# Covering a Mixed Greasy and Acidic Face on KHDC1-like Protein

The surface this binder covers is part nonpolar, part charged. Strand residues Leu45, Gln47, Glu49, Thr61 and Val63 form its middle. On one side lie Trp5, Pro8, Phe11 and acidic Asp12; elsewhere, Leu35 and acidic Glu39 sit on a helix, and a loop carries Pro50, Trp51 and Phe52. The target is the rodent KHDC1-like protein, possibly one domain of it.

Structures and binding effects alike are computed: presumably sensible estimates from a predictive model, never measurements.

Target sequence: MGAWWTWPENFDAPLVFYLTEEQEKVIFGQGDAFLPCIEKHSHTLIQLEPWFTATSHTQVTVVGPPKAKQWLRNMVQYLGHQDARCQAQGLEMLQHVRSQPLTKEDLAFSFIACPDTVLLLS

The binder is a 78-residue minibinder with three helices. Helix 1 brings Arg13 to Leu35 and Glu39, and Ile20 and Asp23 to Trp5. Helix 2 sets Lys35 against Asp12, Phe39 over the strands, and Tyr47 and Tyr50 near the Pro50 loop.

Starting design, the first running best: MSEEERRKRLKERLARLEEIKDDLKEDHPEKFKEKFSSFIQLIIDAYEKYAEKGGESESNKEYVSALKALLESIESDD

This is the structural model for those sequences.
């Protein structure tokens, strides 16, 4: 996972989603302290922009390889799921990306199906 | 987050973008410049839309100004 930004297609189709203030603190820590390590380890560039001051939401925009964007999307979806097994999976993914770089095996990971979701095995 | 803390975080973000720009200048066709410039413009647009809704701050203005200068430096690269 070298210099992914030298491939122009990795800036196509940015992943955009919105987080509450609470979700932002869970994922990126207080003051977004974990943002740099998550970016580095996930092989992406992540921009956090204010969105709708009255709602306290943060707009998240991610550029990077498609599989890295999808991995991050899945992590966020698991973290926000109501099923405890899905939440546990999301927390494991979060702890993993905070501590170490995602490998090709991580990016090809087959996700456990959530009760209200079906995830494809790789 | 305080205004000073936000300014610090935005300066760190800008430094990251400058690093990417420097890498792009070494070996890059015009397509790389277009794609990276388009991404930076998306960030600018988001902050300007936020400002339209009353969310502007001094640190955000500084960041947008720096992003516009970054775009200008990319476009002026011969």
């Amino acid at each position: 996972m070298g210099a992914w930004w030298t491939w122009p297609e990795n800036f196509d189709a940015p992943l955009v989603f919105y987080l509450t203030e609470e979700q932002e603190k869970v994922i990126f820590g207080q003051g977004d302290a974990f943002l740099p390590c998550i970016e580095k380890h996930s092989h992406t560039l992540i921009q956090l922009e204010p969105w709708f001051t009255a709602t306290s939401h943060t707009q998240v925009t991610v550029v990077g390889p498609p599989k890295a964007k999808q991995w991050l999307r899945n992590m966020v979806q698991y973290l926000g799921h109501q099923d405890a097994r899905c939440q546990a999976q999301g927390l494991e993914m979060l702890q993993h990306v905070r501590s170490q770089p995602l490998t090709k095996e991580d990016l090809a990971f087959s996700f456990i199906a959530c009760p209200d979701t079906v995830l494809l095995l790789s | 987050m305080s205004e000073e803390e936000r300014r610090k975080r935005l300066k760190e973000r800008l430094a990251r973008l400058e690093e990417i720009k420097d890498d792009l200048k070494e070996d890059h066709p015009e397509k790389f410049k277009e794609k990276f410039s388009s991404f930076i413009q998306l960030i600018i647009d988001a902050y300007e839309k936020y400002a339209e809704k009353g969310g502007e701050s001094e640190s955000n203005k500084e960041y947008v100004s720096a992003l516009k200068a970054l775009l200008e430096s990319i476009e002026s690269d011969d």

## 1. Ile20, Phe32 and Ile43

What happens when Ile20 to Ser in helix 1 joins Phe32 to Met and Ile43 to Leu in helix 2?

Prediction: the mutant is predicted to bind more weakly, so the running best stays. Ile20 had rested on the target's Trp5 and Leu45, Ile43 on Gln47, while Phe32 only grazed Pro8. The mutant has no confidently placed interface. Polar Ser20 may suit the nonpolar Trp5–Leu45 area poorly, but the three effects cannot be separated.

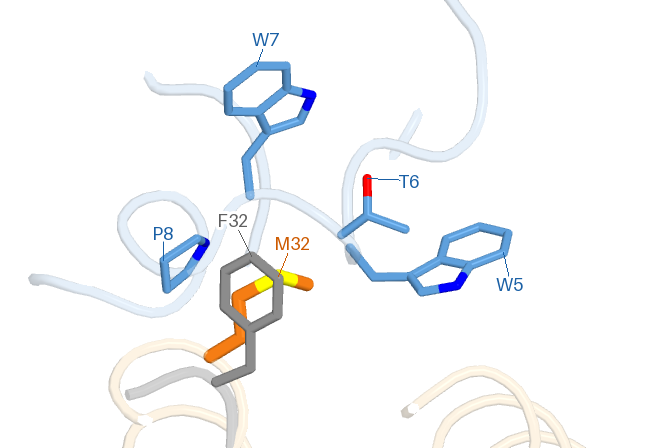
Phe32 to Met laid onto the earlier design's pose, with the old side chain gray, the new one orange, and the target's Trp5, Thr6, Trp7 and Pro8 blue. Dashes in these pictures mark polar contacts in a single prediction; some don't hold up in repeat predictions, and the text doesn't count them.

## 2. Arg13, Phe32 and Asn60

Can the binder take Arg13 to Val in helix 1, Phe32 to Leu in helix 2 and Asn60 to Met in helix 3?

Prediction: this combination is disfavored by the calculation, and the running best is kept. Arg13 had paired its charge with the target's Glu39, hydrogen-bonded to the backbone of Ile46 and covered Leu35. Phe32 and Asn60 made only marginal contacts. No reliable pose emerges for the mutant. Uncharged valine cannot replace the salt bridge, a likely part of the loss.

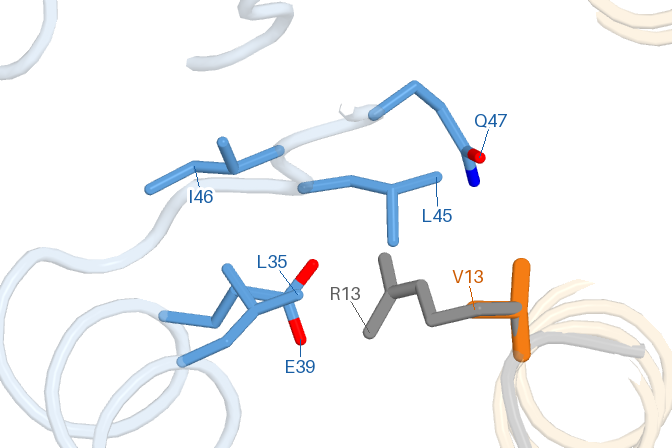
Arg13 to Val laid onto the earlier design's pose, beside the target's Leu35, Glu39, Leu45, Ile46 and Gln47.

## 3. Ile43 alone

Does Ile43 to Met, a single substitution in helix 2, keep one nonpolar side chain as good as another?

Prediction: the substitution is predicted to weaken binding, leaving the running best in place. Ile43 had lain against the target's Gln47; Met43 has no dependable placement. Both residues are nonpolar, so polarity is not the answer. Methionine's longer, more flexible chain may fit less well.

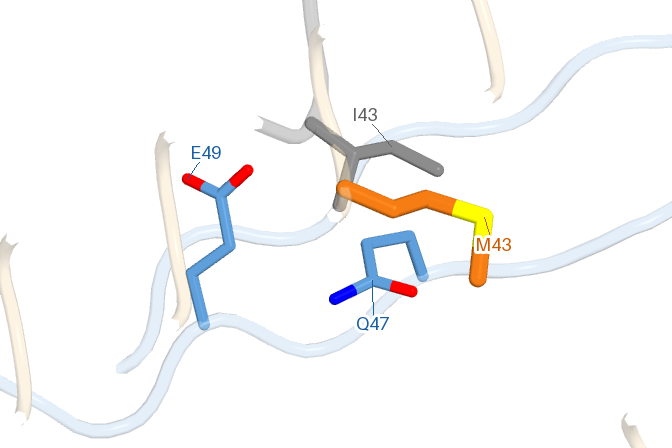
Ile43 to Met, with the target's Gln47 and Glu49.

## 4. His28 and Phe39

How does the interface respond to His28 to Tyr, in the loop after helix 1, together with Phe39 to Leu in helix 2?

Prediction: binding is predicted to stay about level, and the running best is not replaced. Phe39 had spanned the target's Phe11, Leu45, Gln47, Thr61 and Val63; the smaller Leu39 keeps only Val63. Tyr28 gains contact with Thr6, and the binder's Arg16 now reaches Glu39 and Leu45. These gains may offset the lost aromatic surface.

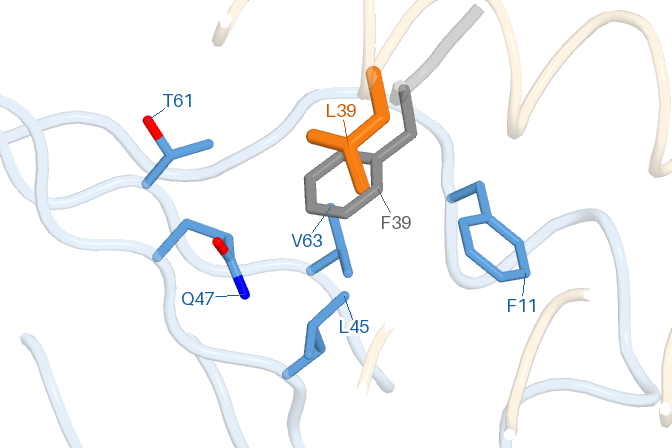
Phe39 to Leu, with the target's Phe11, Leu45, Gln47, Thr61 and Val63.

## 5. Phe39 and Ile43

What if both helix 2 positions turn polar, with Phe39 to Ser and Ile43 to Gln?

Prediction: the pair is strongly disfavored by the calculation, so the running best remains. The mutant loses any confident pose, and with it Phe39's broad coverage of the strands and Ile43's contact with the target's Gln47. Removing two nonpolar side chains from a largely nonpolar patch is a plausible cause, though neither share is known.

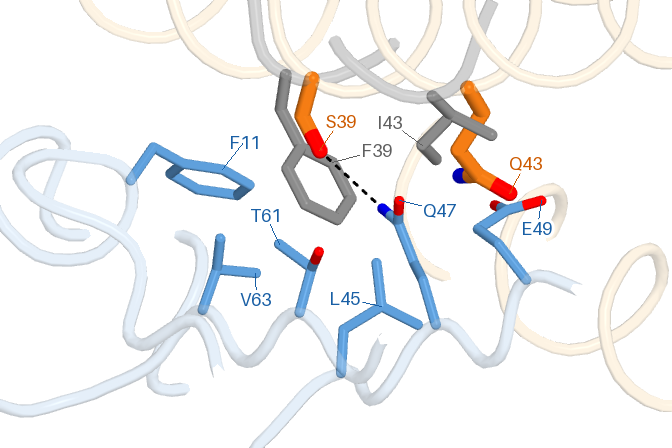
Phe39 to Ser and Ile43 to Gln, with the target's Phe11, Leu45, Gln47, Glu49, Thr61 and Val63.

## 6. Ile43 again

Is Ile43 to Thr, made alone, any different?

Prediction: this substitution is predicted to leave binding essentially unchanged, and the running best stands. Contact moves from the target's Gln47 to Glu49, where Thr43 also forms a hydrogen bond. That polar contact, impossible for isoleucine's side chain, may repay the nonpolar surface given up.

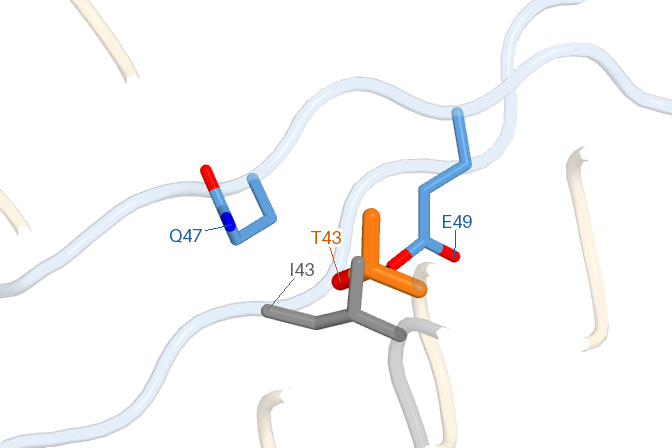
Ile43 to Thr, with the target's Gln47 and Glu49.

## 7. Lys35

At the start of the interface along helix 2, what does Lys35 to Leu do?

Prediction: the substitution is predicted to strengthen binding, and the mutant becomes the running best. Lys35 had touched the target's Pro8 and Asp12 and formed a salt bridge with Asp12. Leu35 keeps both contacts but gives up the charge pair, while the binder's Leu42 gains Thr61. Nonpolar leucine may simply suit Pro8 better than lysine does.

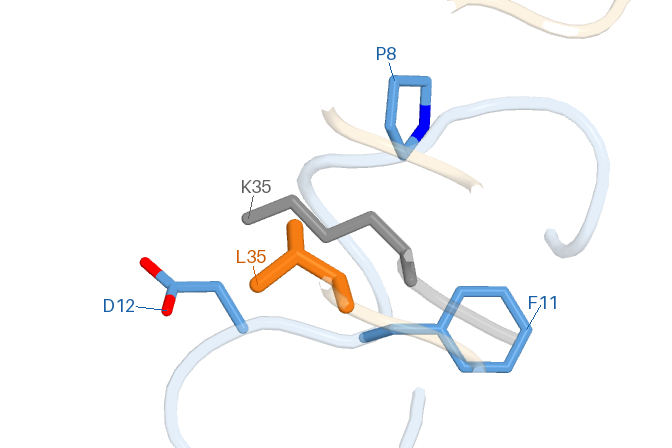
Lys35 to Leu, with the target's Pro8, Phe11 and Asp12.

## 8. Leu35, Ala46 and Tyr50

Do larger side chains along helix 2 help: Leu35 to Tyr, Ala46 to Leu and Tyr50 to Trp?

Prediction: together they are predicted to weaken binding, and the Leu35 design remains the running best. Tyr35 adds the target's Glu9 to Pro8 and Asp12, Leu46 swaps Glu49 for Gln59, and Trp50 keeps Pro50 and Phe52. Yet Phe39 loses Gln47 and Thr61, and Leu42 loses Thr61. The added bulk may disturb this central packing.

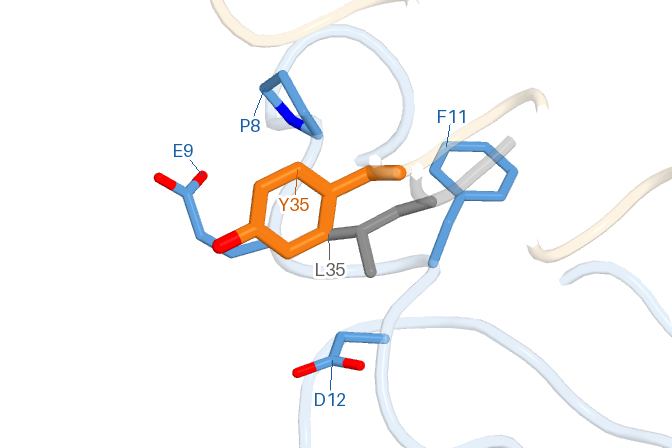
Leu35 to Tyr, with the target's Pro8, Glu9, Phe11 and Asp12.

## 9. Leu35, Lys53 and Tyr63

What follows from Leu35 to His and Lys53 to Arg in helix 2, plus Tyr63 to Phe in helix 3?

Prediction: the trio is favored by the calculation and becomes the running best. His35 holds the target's Pro8 and Asp12, adds Glu9 and hydrogen-bonds to Asp12. Arg53 stays on Phe52, and Phe63 still only brushes Gln47. A polar ring beside two acidic residues is a reasonable explanation, but the substitutions are not tested apart.

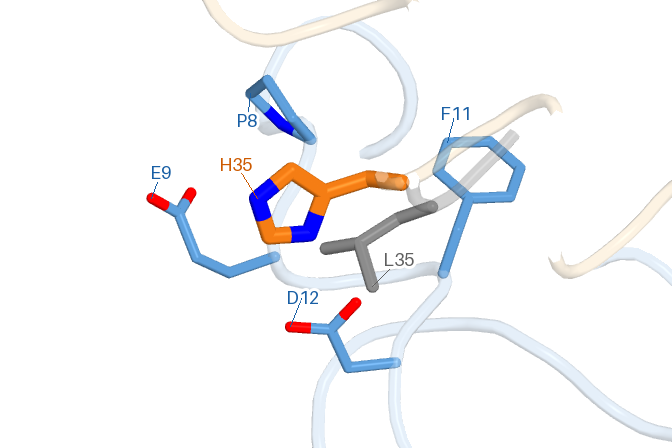
Leu35 to His, with the target's Pro8, Glu9, Phe11 and Asp12.

## 10. His35, Leu42 and Arg53

Can helix 2 accept His35 to Leu, Leu42 to Ser and Arg53 to Met at once?

Prediction: binding is predicted to weaken greatly, and the running best holds. Leu35 touches only the target's Pro8, losing Glu9 and Asp12. Ser42 gives up Pro14, Met53 keeps Phe52, and Phe39 loses Phe11. Less nonpolar surface at position 42 and no hydrogen bond at 35 may both contribute.

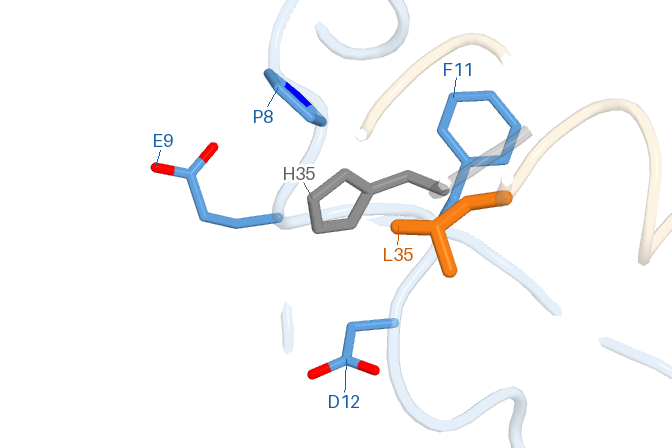
His35 to Leu, with the target's Pro8, Glu9, Phe11 and Asp12.

## 11. Arg13, Phe39 and Ala46

How does the design fare with Arg13 to His in helix 1 and Phe39 to Leu and Ala46 to Leu in helix 2?

Prediction: the mutant is predicted to bind far more weakly, so the running best is retained. Arg13 had bridged to the target's Glu39 and bonded to the Ile46 backbone; Phe39 had covered Phe11, Leu45 and Val63. No confident arrangement survives. Histidine carries positive charge less reliably than arginine, which may matter beside Glu39, but the blame is shared.

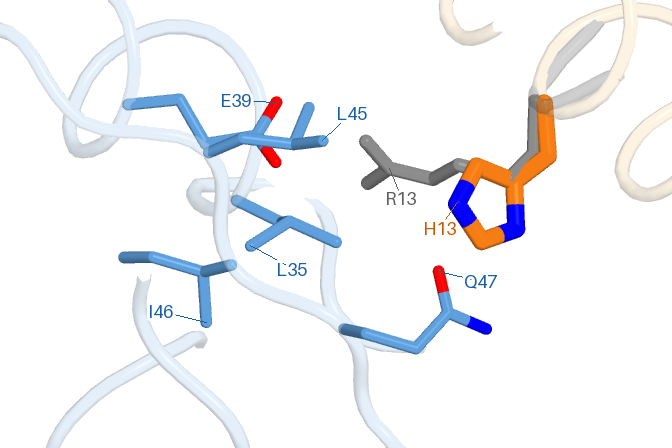
Arg13 to His laid onto the earlier design's pose, with the target's Leu35, Glu39, Leu45, Ile46 and Gln47.

## 12. Arg13, Leu24 and Ile43

What becomes of the interface with Arg13 to Ile and Leu24 to Arg in helix 1, and Ile43 to Phe in helix 2?

Prediction: the combination is heavily disfavored by the calculation, and the running best does not change. Leu24 had nestled among the target's Trp5, Thr6, Pro8 and Phe11, while Arg13 had bridged to Glu39. The mutant's pose is unreliable. Charge has been placed in a greasy area and removed beside an acid, a likely but unseparated problem.

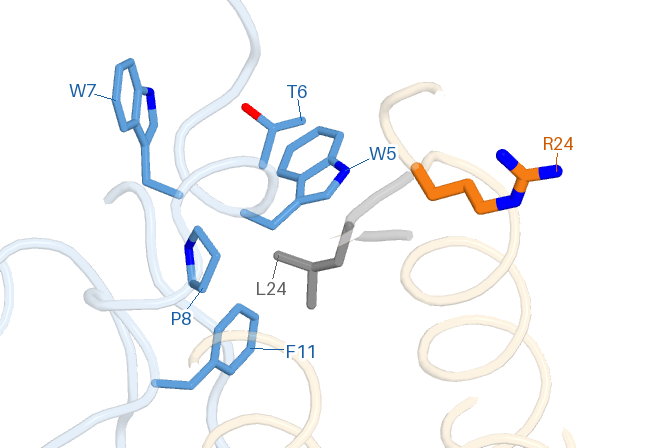
Leu24 to Arg laid onto the earlier design's pose, with the target's Trp5, Thr6, Trp7, Pro8 and Phe11.

## 13. Tyr50 and Glu56

Can Tyr50 to Gly in helix 2 be paired with Glu56 to Leu in the following loop?

Prediction: the pair is predicted to bind more tightly and becomes the running best. Tyr50 had covered the target's Pro50 and Trp51; Gly50 scarcely meets the loop. Glu56 had no steady contact, whereas Leu56 rests on Trp51. Nonpolar leucine probably suits that aromatic ring better than charged glutamate, though the pair is never split.

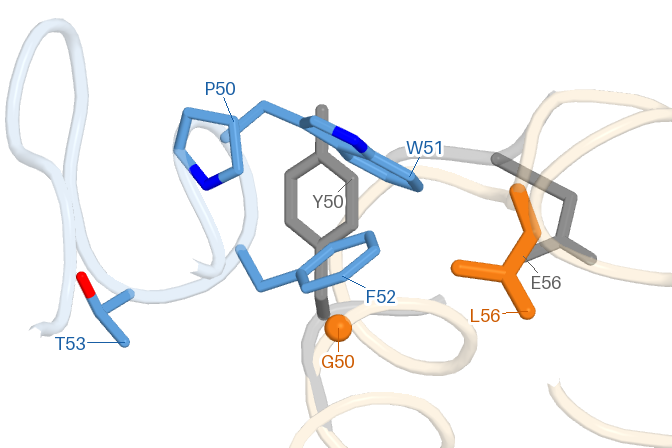
Tyr50 to Gly and Glu56 to Leu, with the target's Pro50, Trp51, Phe52 and Thr53.

## 14. Ala46

Does Ala46 to Ile, alone in helix 2, add anything?

Prediction: binding is predicted to hold about steady, so the running best stays. Ala46 had made slight contact with the target's Glu49, Phe52 and Gln59; Ile46 sits more firmly on Glu49 and Gln59. Ile43 also gains Thr61. Why this extra contact brings no clear benefit is not evident.

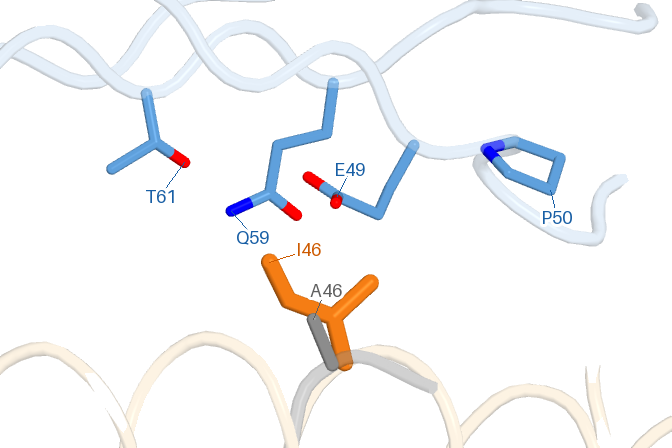
Ala46 to Ile, with the target's Glu49, Pro50, Gln59 and Thr61.

## 15. Ala46 and Gly54

What if the same Ala46 to Ile comes with Gly54 to Val in the loop after helix 2?

Prediction: this mutant is predicted to bind much more weakly, and the running best is kept. Ile46 still covers the target's Glu49, Phe52 and Gln59, and Val54 merely grazes Trp51. Since Ile46 alone is neutral, Val54 appears responsible in this setting. Glycine's flexibility may be needed in the loop.

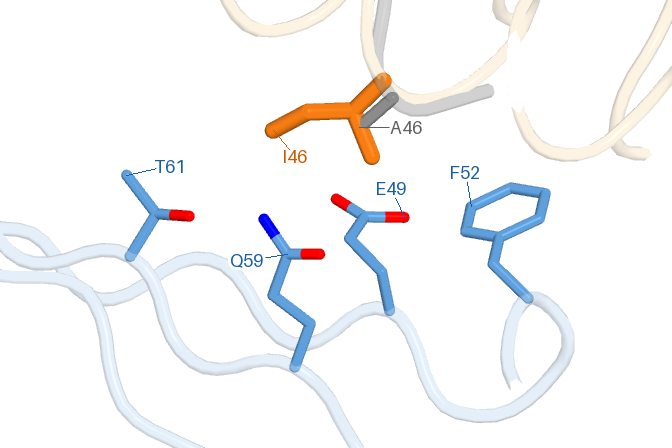
Ala46 to Ile, with the target's Glu49, Phe52, Gln59 and Thr61.

## 16. Leu17, Tyr47 and Asn60

Are three modest substitutions tolerated: Leu17 to Ile in helix 1, Tyr47 to Phe in helix 2 and Asn60 to Ser in helix 3?

Prediction: they are strongly disfavored by the calculation, and the running best survives. Phe47 keeps the target's Glu49 but trades Phe52 for Pro50; positions 17 and 60 remain marginal. Elsewhere, His28 loses Trp7 and His35 loses Glu9. These shifts do not clearly explain so large a drop.

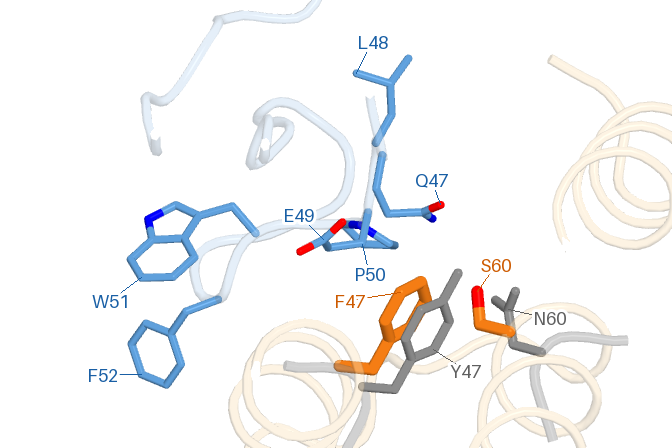
Tyr47 to Phe and Asn60 to Ser, with the target's Gln47, Leu48, Glu49, Pro50, Trp51 and Phe52.

## 17. Met1, Phe32 and Ala46

What does Ala46 to Ile do alongside Met1 to Pro at the start of the chain and Phe32 to Tyr in helix 2?

Prediction: the trio is predicted to strengthen binding and becomes the running best. Ile46 settles on the target's Glu49, Phe52 and Gln59, and Ile43 gains Thr61. Pro1 loses a faint touch on Gly31; Tyr32 barely meets Pro8. Ile46 alone was neutral, so its partners seem to matter, but the contacts do not show how.

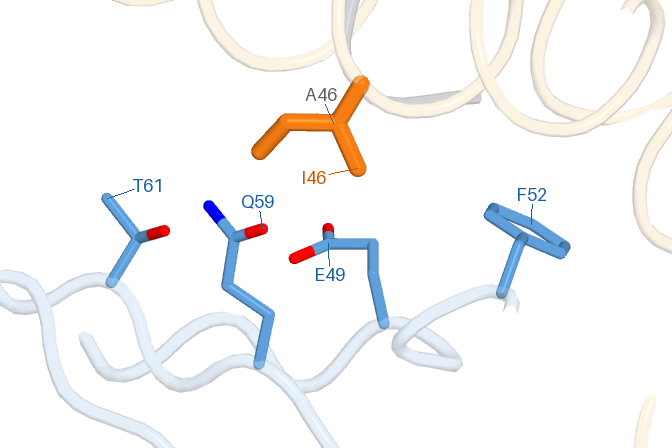
Ala46 to Ile, with the target's Glu49, Phe52, Gln59 and Thr61.

## The design that emerges

The last mutant is the overall best, predicted to bind far more strongly than the starting design, with a confidently modelled interface.

Final design: PSEEERRKRLKERLARLEEIKDDLKEDHPEKYKEHFSSFIQLIIDIYEKGAERGGLSESNKEFVSALKALLESIESDD

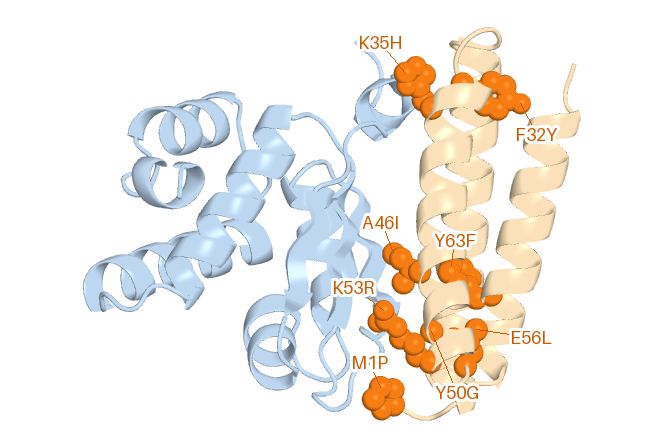
The whole final complex, with the target pale blue, the binder pale orange, and side chains that differ from the start shown as orange spheres.

## What this target wants from a binder

Over the target's Trp5, Phe11 and strand residues, the predictions favor nonpolar side chains: Ile20, Leu24 and Phe39. Leucine at 39 holds level in one pairing, but fails in another mixture. Position 43 favors compact, branched isoleucine, with threonine about equal; methionine alone is worse.

Beside Glu39, the predictions favor keeping Arg13, since all three mixtures replacing it lose. Near Pro8, Glu9 and Asp12, position 35 improves from lysine to leucine, and histidine appears in a further gain. Tyrosine there appears only in a losing mixture.

Around Trp51 and Phe52, Leu56 with Gly50 is favored as a pair, and Ile46 is acceptable, helping only in company. Gly54 is best left alone. Also best avoided, with less certainty because each was tested in a mixture, are a polar residue at 20 or 42, a charge at 24, and the loss of Tyr47.